# Redesigning a minibinder for a streptococcal DUF1307 protein

The target is a DUF1307 domain-containing protein from an unclassified Streptococcus.

Target sequence: MKKIFLSLLMLTSLFMTSCSQKETNTKPDSTSSQADVIKVDQVVTETYQYQEDLDGQVKTMTETITYQGEQFLSLDLLIEEPLDEETQAILAEQDFANIKDEIIRQIESDSSFSKLKSLKGVTTNLDLRDDYVFVVRVVIDMQVVDFDQLLQVPGLPETFADFKVLKPQDYIISLIAQGATQLKE

Starting binder: QRRRAFMSYFAFFFAVFLRVAERKLKRKKKKERSDDGKPNEKKDKTDRFERIVRIFLVFAFAFRRRFK

Predicted complex (target, then binder):
């Protein structure tokens, strides 16, 4: 709590310092033009995290959302799924590098996942970490991806369909309502 | 029913893991019906397939638990 409160105070102090620095800034034309003629929404990047503790295993989903005004620019989804002890024991009996490659290859050969991975503007990464956490990362460039093709991926969440019309602010409210917290940095 | 973004992401990967597990089980059944290979090599490959199937079923169950 004190760390979060101190961060807010530091940001407030930086705003006052920025106002003083603006007073001494000798490049008024660019800043004046933007302030006086056209108000341009800033590109904002924010990170939200949901965690669930099941029997001492913490499942984590982290979403980094980049937006400008009411337009989504990108969605970066990171899932971290720790394996249970029984599954870890099975993996410990294997050549880990070989079994990891086999697991990833099988997932990537799934027709729905393969379709998702093939789309322009979609980047996927799969990993099985040495500490037995399965990691999935999906990054969607909302400015590049063809939403009609995205919605044709079998079994893909309906939430992606909503990104055509959903405001970033309303999506963020829904994440917080589901129990996500905003991460600083 | 209340729809959640996190539940939707879990549902997609549940389906992926389940399909992979089912495909492996199908290939094991077909292989056992027509297998004439060496006993030790056959058993080792069968045991590896069974363990891989178990891994995907565990993933599917982990993702499924959020829907109840």
């Amino acid at each position: 709590m004190k760390k979060i409160f101190l961060s807010l105070l530091m940001l407030t102090s930086l705003f006052m310092t920025s106002c003083s620095q603006k007073e001494t800034n000798t490049k008024p034309d660019s800043t004046s033009s933007q302030a006086d003629v056209i108000k341009v929404d800033q590109v904002v990047t924010e990170t939200y995290q949901y965690q669930e503790d099941l029997d001492g295993q913490v499942k984590t989903m982290t979403e980094t959302i980049t937006y400008q005004g009411e337009q989504f620019l990108s969605l970066d989804l990171l899932i971290e799924e720790p394996l249970d002890e029984e599954t870890q024991a099975i993996l410990a009996e294997q050549d880990f590098a070989n079994i990891k490659d086999e697991i990833i290859r099988q997932i990537e050969s799934d027709s729905s996942f393969s379709k998702l991975k093939s789309l322009k503007g979609v980047t996927t990464n799969l990993d099985l970490r040495d500490d037995y956490v399965f990691v999935v990362r999906v990054v969607i460039d909302m400015q590049v991806v063809d939403f009609d093709q995205l919605l044709q991926v079998p079994g893909l969440p309906e939430t992606f369909a909503d990104f055509k019309v959903l405001k970033p602010q309303d999506y963020i409210i829904s994440l917080i309502a589901q129990g996500a917290t905003q991460l600083k940095e | 029913q209340r729809r959640r973004a996190f539940m939707s992401y879990f549902a997609f990967f549940f389906a992926v893991f389940l399909r992979v597990a089912e495909r492996k089980l199908k290939r094991k059944k077909k292989k056992e019906r027509s297998d004439d290979g060496k006993p030790n090599e056959k058993k080792d490959k069968t045991d590896r397939f069974e363990r891989i199937v178990r891994i995907f079923l565990v993933f599917a169950f982990a993702f499924r638990r959020r829907f109840k």

Nothing here is measured: the structures are computed, and each mutation's effect is inferred from how a prediction model rates the interface.

## 1. F13->D, V16->Y, R23->N

These mutations in the binder's first helix reduce predicted binding relative to the start, our initial reference. Neither design can be placed reliably on the target, so contacts cannot explain the difference. The start remains the reference.

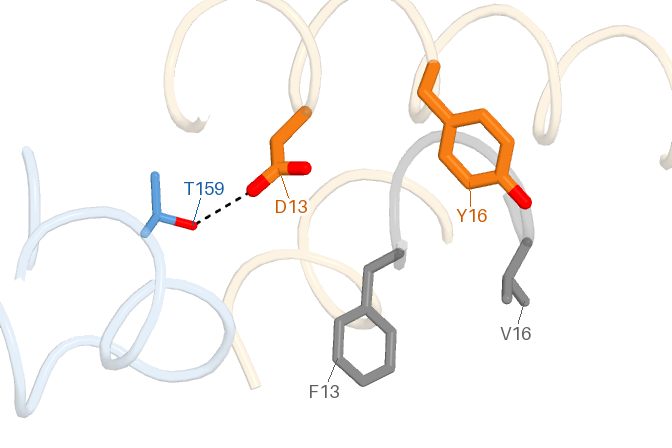
F13->D and V16->Y near target T159, with the old binder overlaid on the new pose (old side chains gray, new ones orange, target residues blue). These views use one predicted model apiece and draw its polar contacts as dashes; the description keeps to bonds found in a majority of the models.

## 2. R4->T, F6->A

With smaller side chains near its N-terminus, the binder is predicted to bind worse. Its position on the target is still uncertain, leaving the cause unknown, and the pair is dropped.

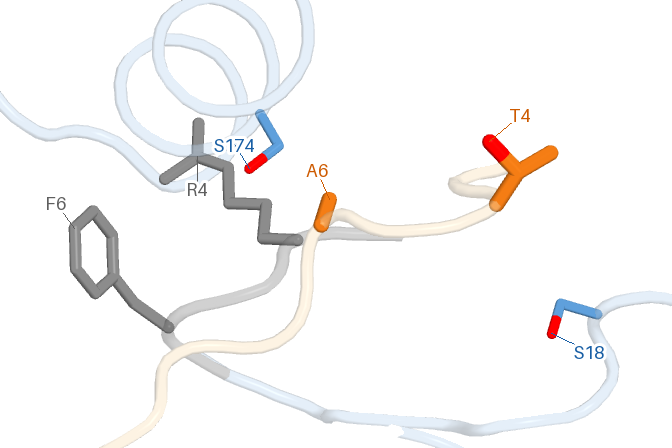
F6->A and R4->T with target S18 and S174, the old binder superimposed on the new pose.

## 3. R19->P, F63->Y

Predicted affinity is lower with this pair, one mutation in each helix, so neither is kept. Proline tends to break helices and may do so here, but there is no dependable complex to inspect.

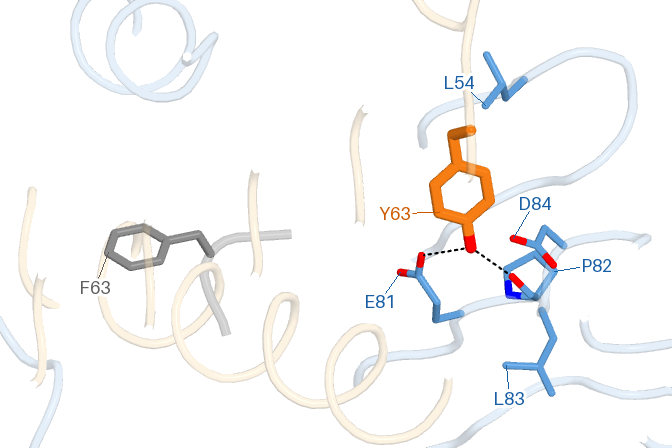
F63->Y with target L54 and E81 through D84, the old binder overlaid on the new pose.

## 4. Y9->L, F12->L, F13->P

Replacing three aromatic residues in the first helix is predicted to be harmful. Lost hydrophobic surface or a proline kink could be responsible, though the placement is too uncertain to say. The reference stays as it is.

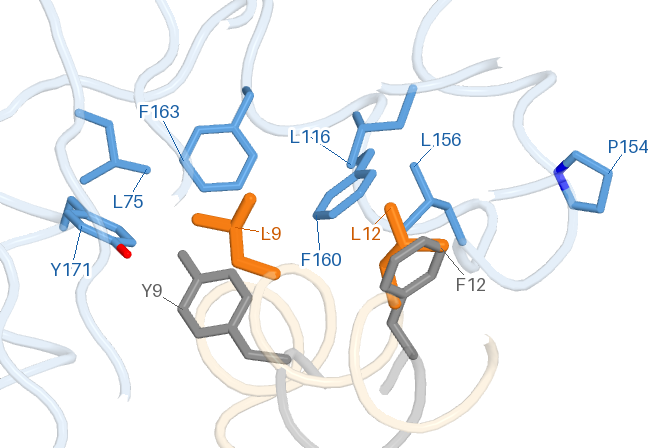
Y9->L and F12->L among target L75, L116, L156, F160 and Y171.

## 5. A5->F, F10->Y, R19->K

This design is predicted to bind more tightly and becomes the reference.

The binder now settles into a defined position. Its F5 rests against target L166, Y171 and S174, with a backbone hydrogen bond to target Q178. Binder Y10 meets target M61, while binder K19 forms a salt bridge with target D110 and a hydrogen bond with S112. A large ring on a mostly hydrophobic patch and a charge pair farther along plausibly anchor the helix together, although their contributions cannot be separated.

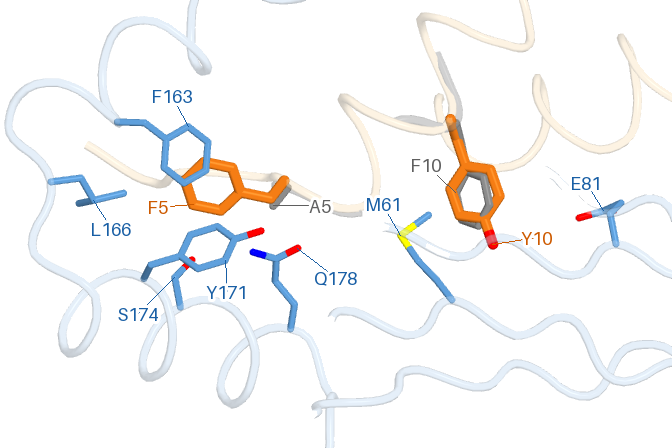
A5->F and F10->Y with target M61, E81, L166, Y171, S174 and Q178.

## 6. R2->I, R48->F

Exchanging two arginines for hydrophobic residues greatly reduces predicted binding, and the pair is rejected.

In the reference, binder R2 has no consistent partner, while R48 forms a salt bridge with target E102. The mutant no longer docks convincingly. Losing that bridge may matter in this particular background, but either mutation could be involved.

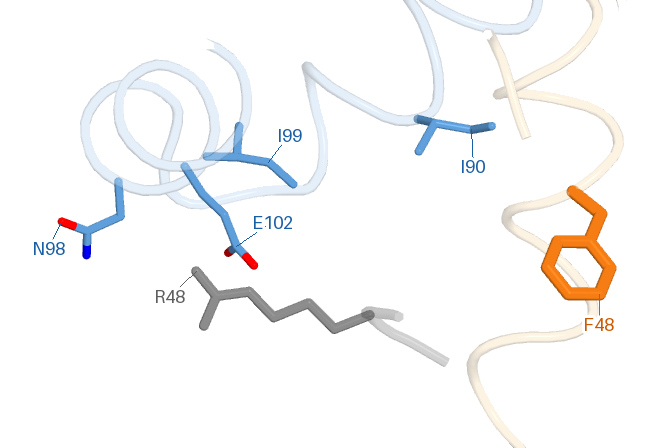
R48->F near target I90, N98, I99 and E102, with the variant overlaid on the earlier pose.

## 7. S8->Q, V58->R

Predicted affinity is higher, and both mutations carry forward.

Binder V58 only grazes target D84 and T87. Arginine lies along target E86 and T87 and forms salt bridges with D84 and E86, a natural match for this acidic patch. Binder Q8 touches target P157, as the serine did. The new charge pairing is the more obvious explanation, though it is not tested alone.

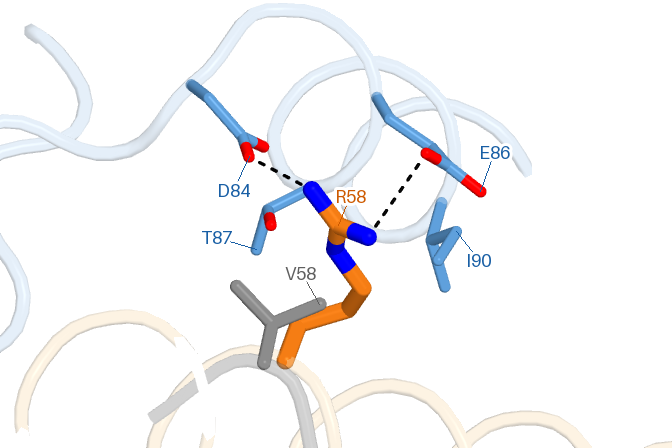
V58->R beside target D84, E86, T87 and I90.

## 8. F6->A, R51->A

Trimming both side chains to alanine improves predicted binding, giving a new reference.

Binder F6 contacts target Y50, M61, E63, L175, Q178 and A180, of which alanine keeps only Y50 and M61. Binder position 51 retains target Q94 and loses I90. Elsewhere, binder R4, Y10 and I55 pick up target Q178, I79 and T87, respectively. Removing bulk may let the helices seat better. F6->A also appears in design 2, where predicted binding falls, so the accompanying sequence matters.

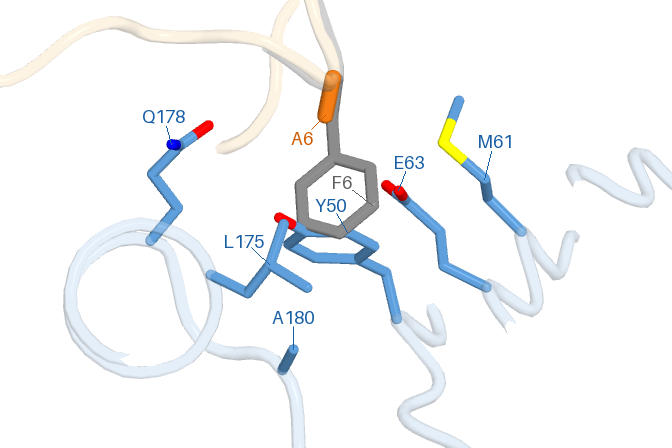
F6->A with target Y50, M61, E63, L175, Q178 and A180.

## 9. F5->Q, R48->N, R66->F

This combination is predicted to bind far more weakly and is discarded.

In the reference, binder F5 sits against target F163, Y171 and S174, R48 hydrogen-bonds to target Q94, and R66 just brushes target E52. The mutant has no reliable placement. Putting a polar amide where a ring meets other rings is a plausible cause, but the other mutations may contribute.

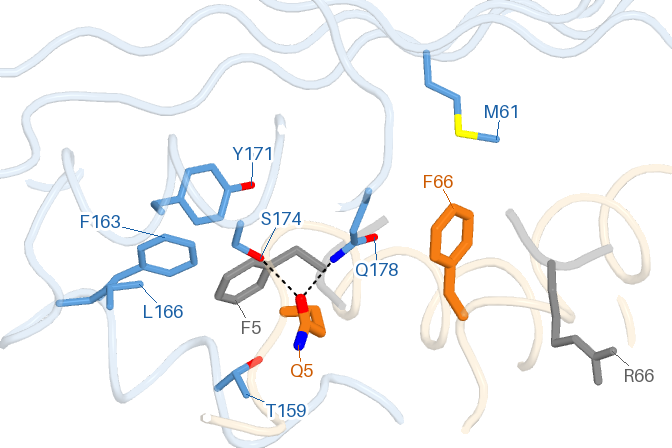
F5->Q and R66->F, with target residues including F163, L166, Y171 and S174.

## 10. V16->K, K45->Y, A51->L

Predicted affinity is much lower, so design 8 remains the reference.

Beforehand, binder V16 touches target D110, A51 touches target Q94, and K45 has no lasting contact. Afterward, the binding position is unresolved. Lysine beside an aspartate sounds attractive, but binder K19 already pairs with target D110 in design 5, and another long, charged side chain may fit poorly. Leucine also restores bulk at binder position 51. Neither explanation is isolated.

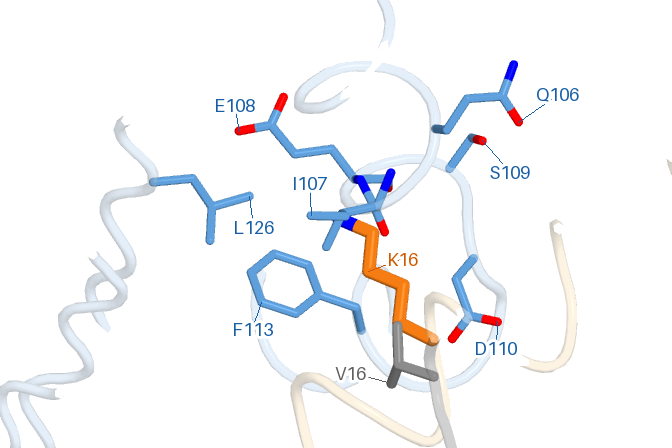
V16->K near target I107, D110, F113 and L126, with the variant superimposed on the earlier pose.

## 11. R4->T, Y9->I, F59->L

Together these mutations are predicted to be helpful, and this design takes over as the reference.

Binder Y9 touches target M61, L77 and F160 and hydrogen-bonds to Y171. Isoleucine instead sits against L77 and V138, hydrophobic residues on the target's strands. Binder F5 shifts too, giving up side-chain packing with target Y171 and gaining L75, L77 and V138. Binder position 4 moves from target Q178 to Y171 and L175, while L59 keeps target F134 and loses L83.

The smaller residues may make room for the first helix to nestle against the target's sheet. R4->T, dropped in design 2, is now retained in different company.

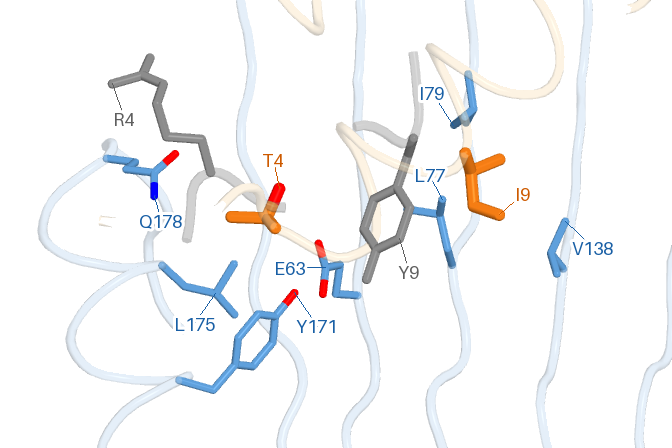
Y9->I and R4->T with target L77, V138, Y171, L175 and Q178.

## 12. A11->E, R23->K

Predicted binding is essentially unchanged, and the reference holds.

Binder position 11 touches target P157 as either alanine or glutamate. Binder K23 loses the arginine's hydrogen bond to target Q106, while R3 gains contact with target T159. That hydrogen bond appears dispensable, unless other changes offset its loss.

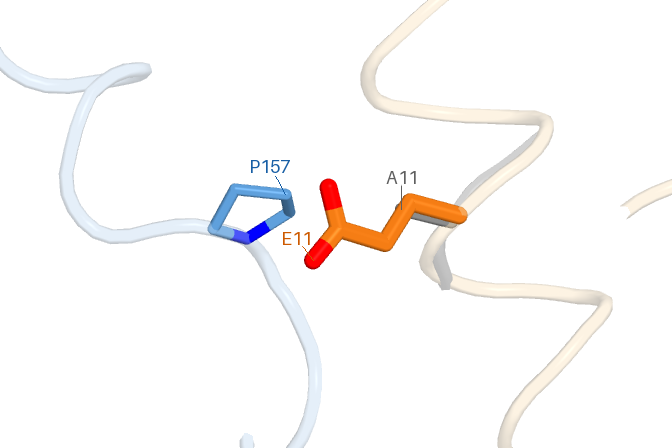
A11->E next to target P157.

## 13. R2->I, R48->F

On the current reference, the pair from design 6 is predicted to be harmless. It offers no clear gain and is not kept.

Binder R2 only skims target Q178, whereas isoleucine lies against target L166, Y171 and S174 and makes a backbone hydrogen bond to Q178. Binder F48 trades the arginine's hydrogen bond to target Q94 and salt bridge to E102 for packing against N98 and E102, retaining I99. Perhaps the interface is now anchored well enough elsewhere to absorb a change that once unsettled it.

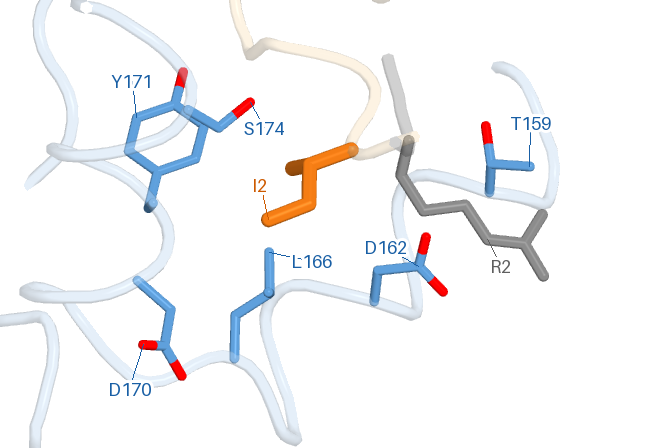
R2->I with target T159, D162, L166, D170, Y171 and S174.

## 14. P39->S, R48->F, R66->N

Predicted affinity stays about level, so these mutations are left behind.

Binder position 39, in the connecting loop, has no persistent target contact either way. Binder F48 again lies against target N98, I99 and E102. At binder position 66, asparagine gives up a salt bridge with target E52 but replaces a close approach of like charges with a hydrogen bond to target K59. Those effects may cancel.

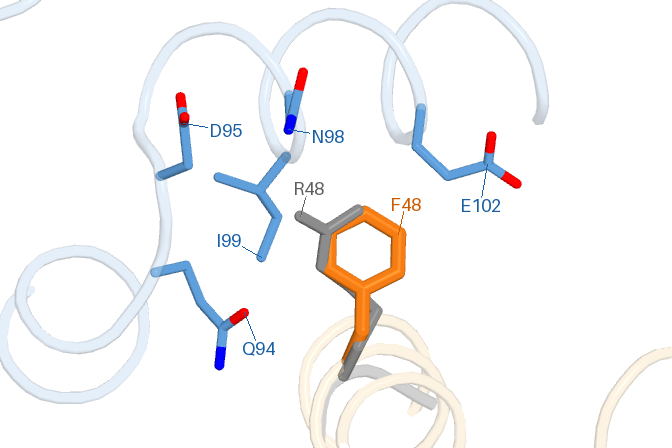
R48->F among target Q94, D95, N98, I99 and E102.

## 15. R23->K, R54->K

With both positive charges preserved, this design is predicted to bind about as well as the reference, which stays in place.

Binder K23 again loses the bond to target Q106. Binder K54 keeps contact with target I90 but lacks the arginine's salt bridge to E86. Neither polar link looks essential, possibly because exposed interactions compete with water.

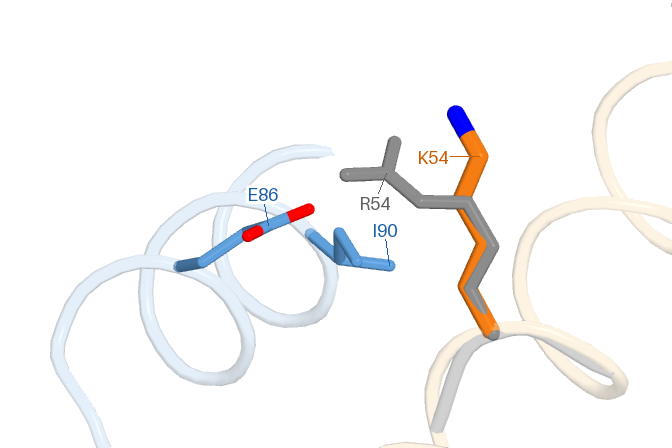
R54->K beside target E86 and I90.

## 16. R48->F, F63->Y

These mutations leave predicted binding roughly unchanged and are not adopted.

Binder F48 repeats its swap of polar bonds for packing along target N98, I99 and E102. Binder Y63 retains the phenylalanine's contacts with target I79 and E81 but loses F134. Its added hydroxyl seems tolerated, without an evident benefit.

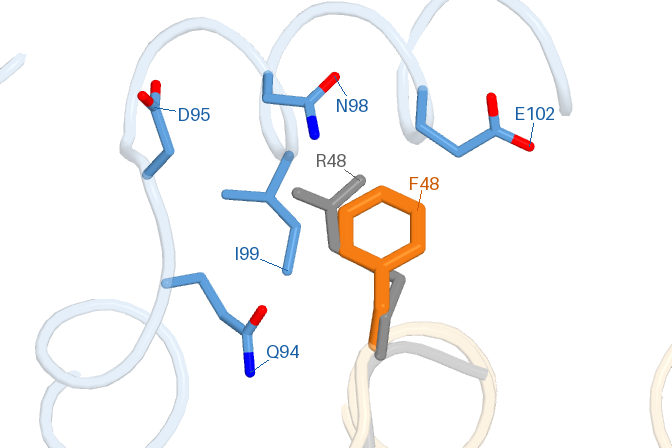
R48->F with target Q94, D95, N98, I99 and E102.

## The final design

Design 11 is the best overall and is predicted to bind far better than the start. It combines the mutations from designs 5, 7, 8 and 11.

Final binder: QRRTFAMQIYAFFFAVFLKVAERKLKRKKKKERSDDGKPNEKKDKTDRFEAIVRIFLRLAFAFRRRFK

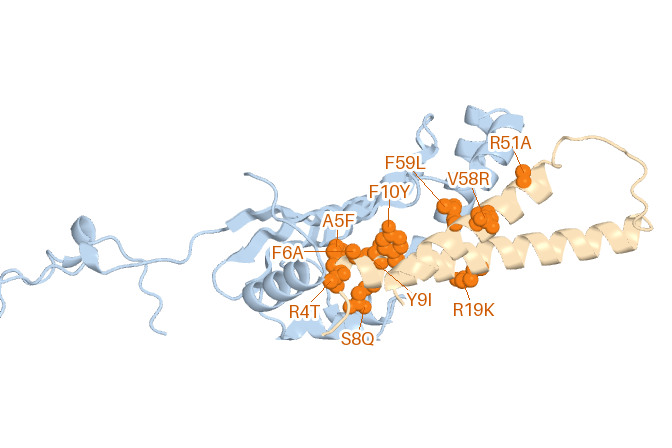
The final complex, with the target pale blue, the binder pale orange and side chains that differ from the start shown as orange spheres.

## What this target wants

The predictions favor a hydrophobic face on the binder's first helix. An aromatic F5 sits among target L75, L77, V138, I140, F160 and F163, accompanied by the binder's smaller T4, A6 and I9. Binder Y10 touches target M61 and I79 and hydrogen-bonds to E81. Binder F12, F13 and F17 extend the face toward target F113, L126 and F134, while I55, F56, L59 and F63 on the second helix cover target I103, I107 and F134. These roles rest on modelled contacts and grouped mutations.

Positive side chains are favored beside the target's acidic patches: binder K19 at target D110, and binder R58 at target D84 and E86. Once that interface is established, binder positions 2, 11, 23, 39, 48, 54, 63 and 66 tolerate the substitutions tried.

The predictions argue against a polar residue at binder position 5, lysine at 16 combined with more bulk at 51, and prolines within the first helix, although none is tested alone. They also favor fit over sheer size, since two of the improvements come entirely from smaller side chains.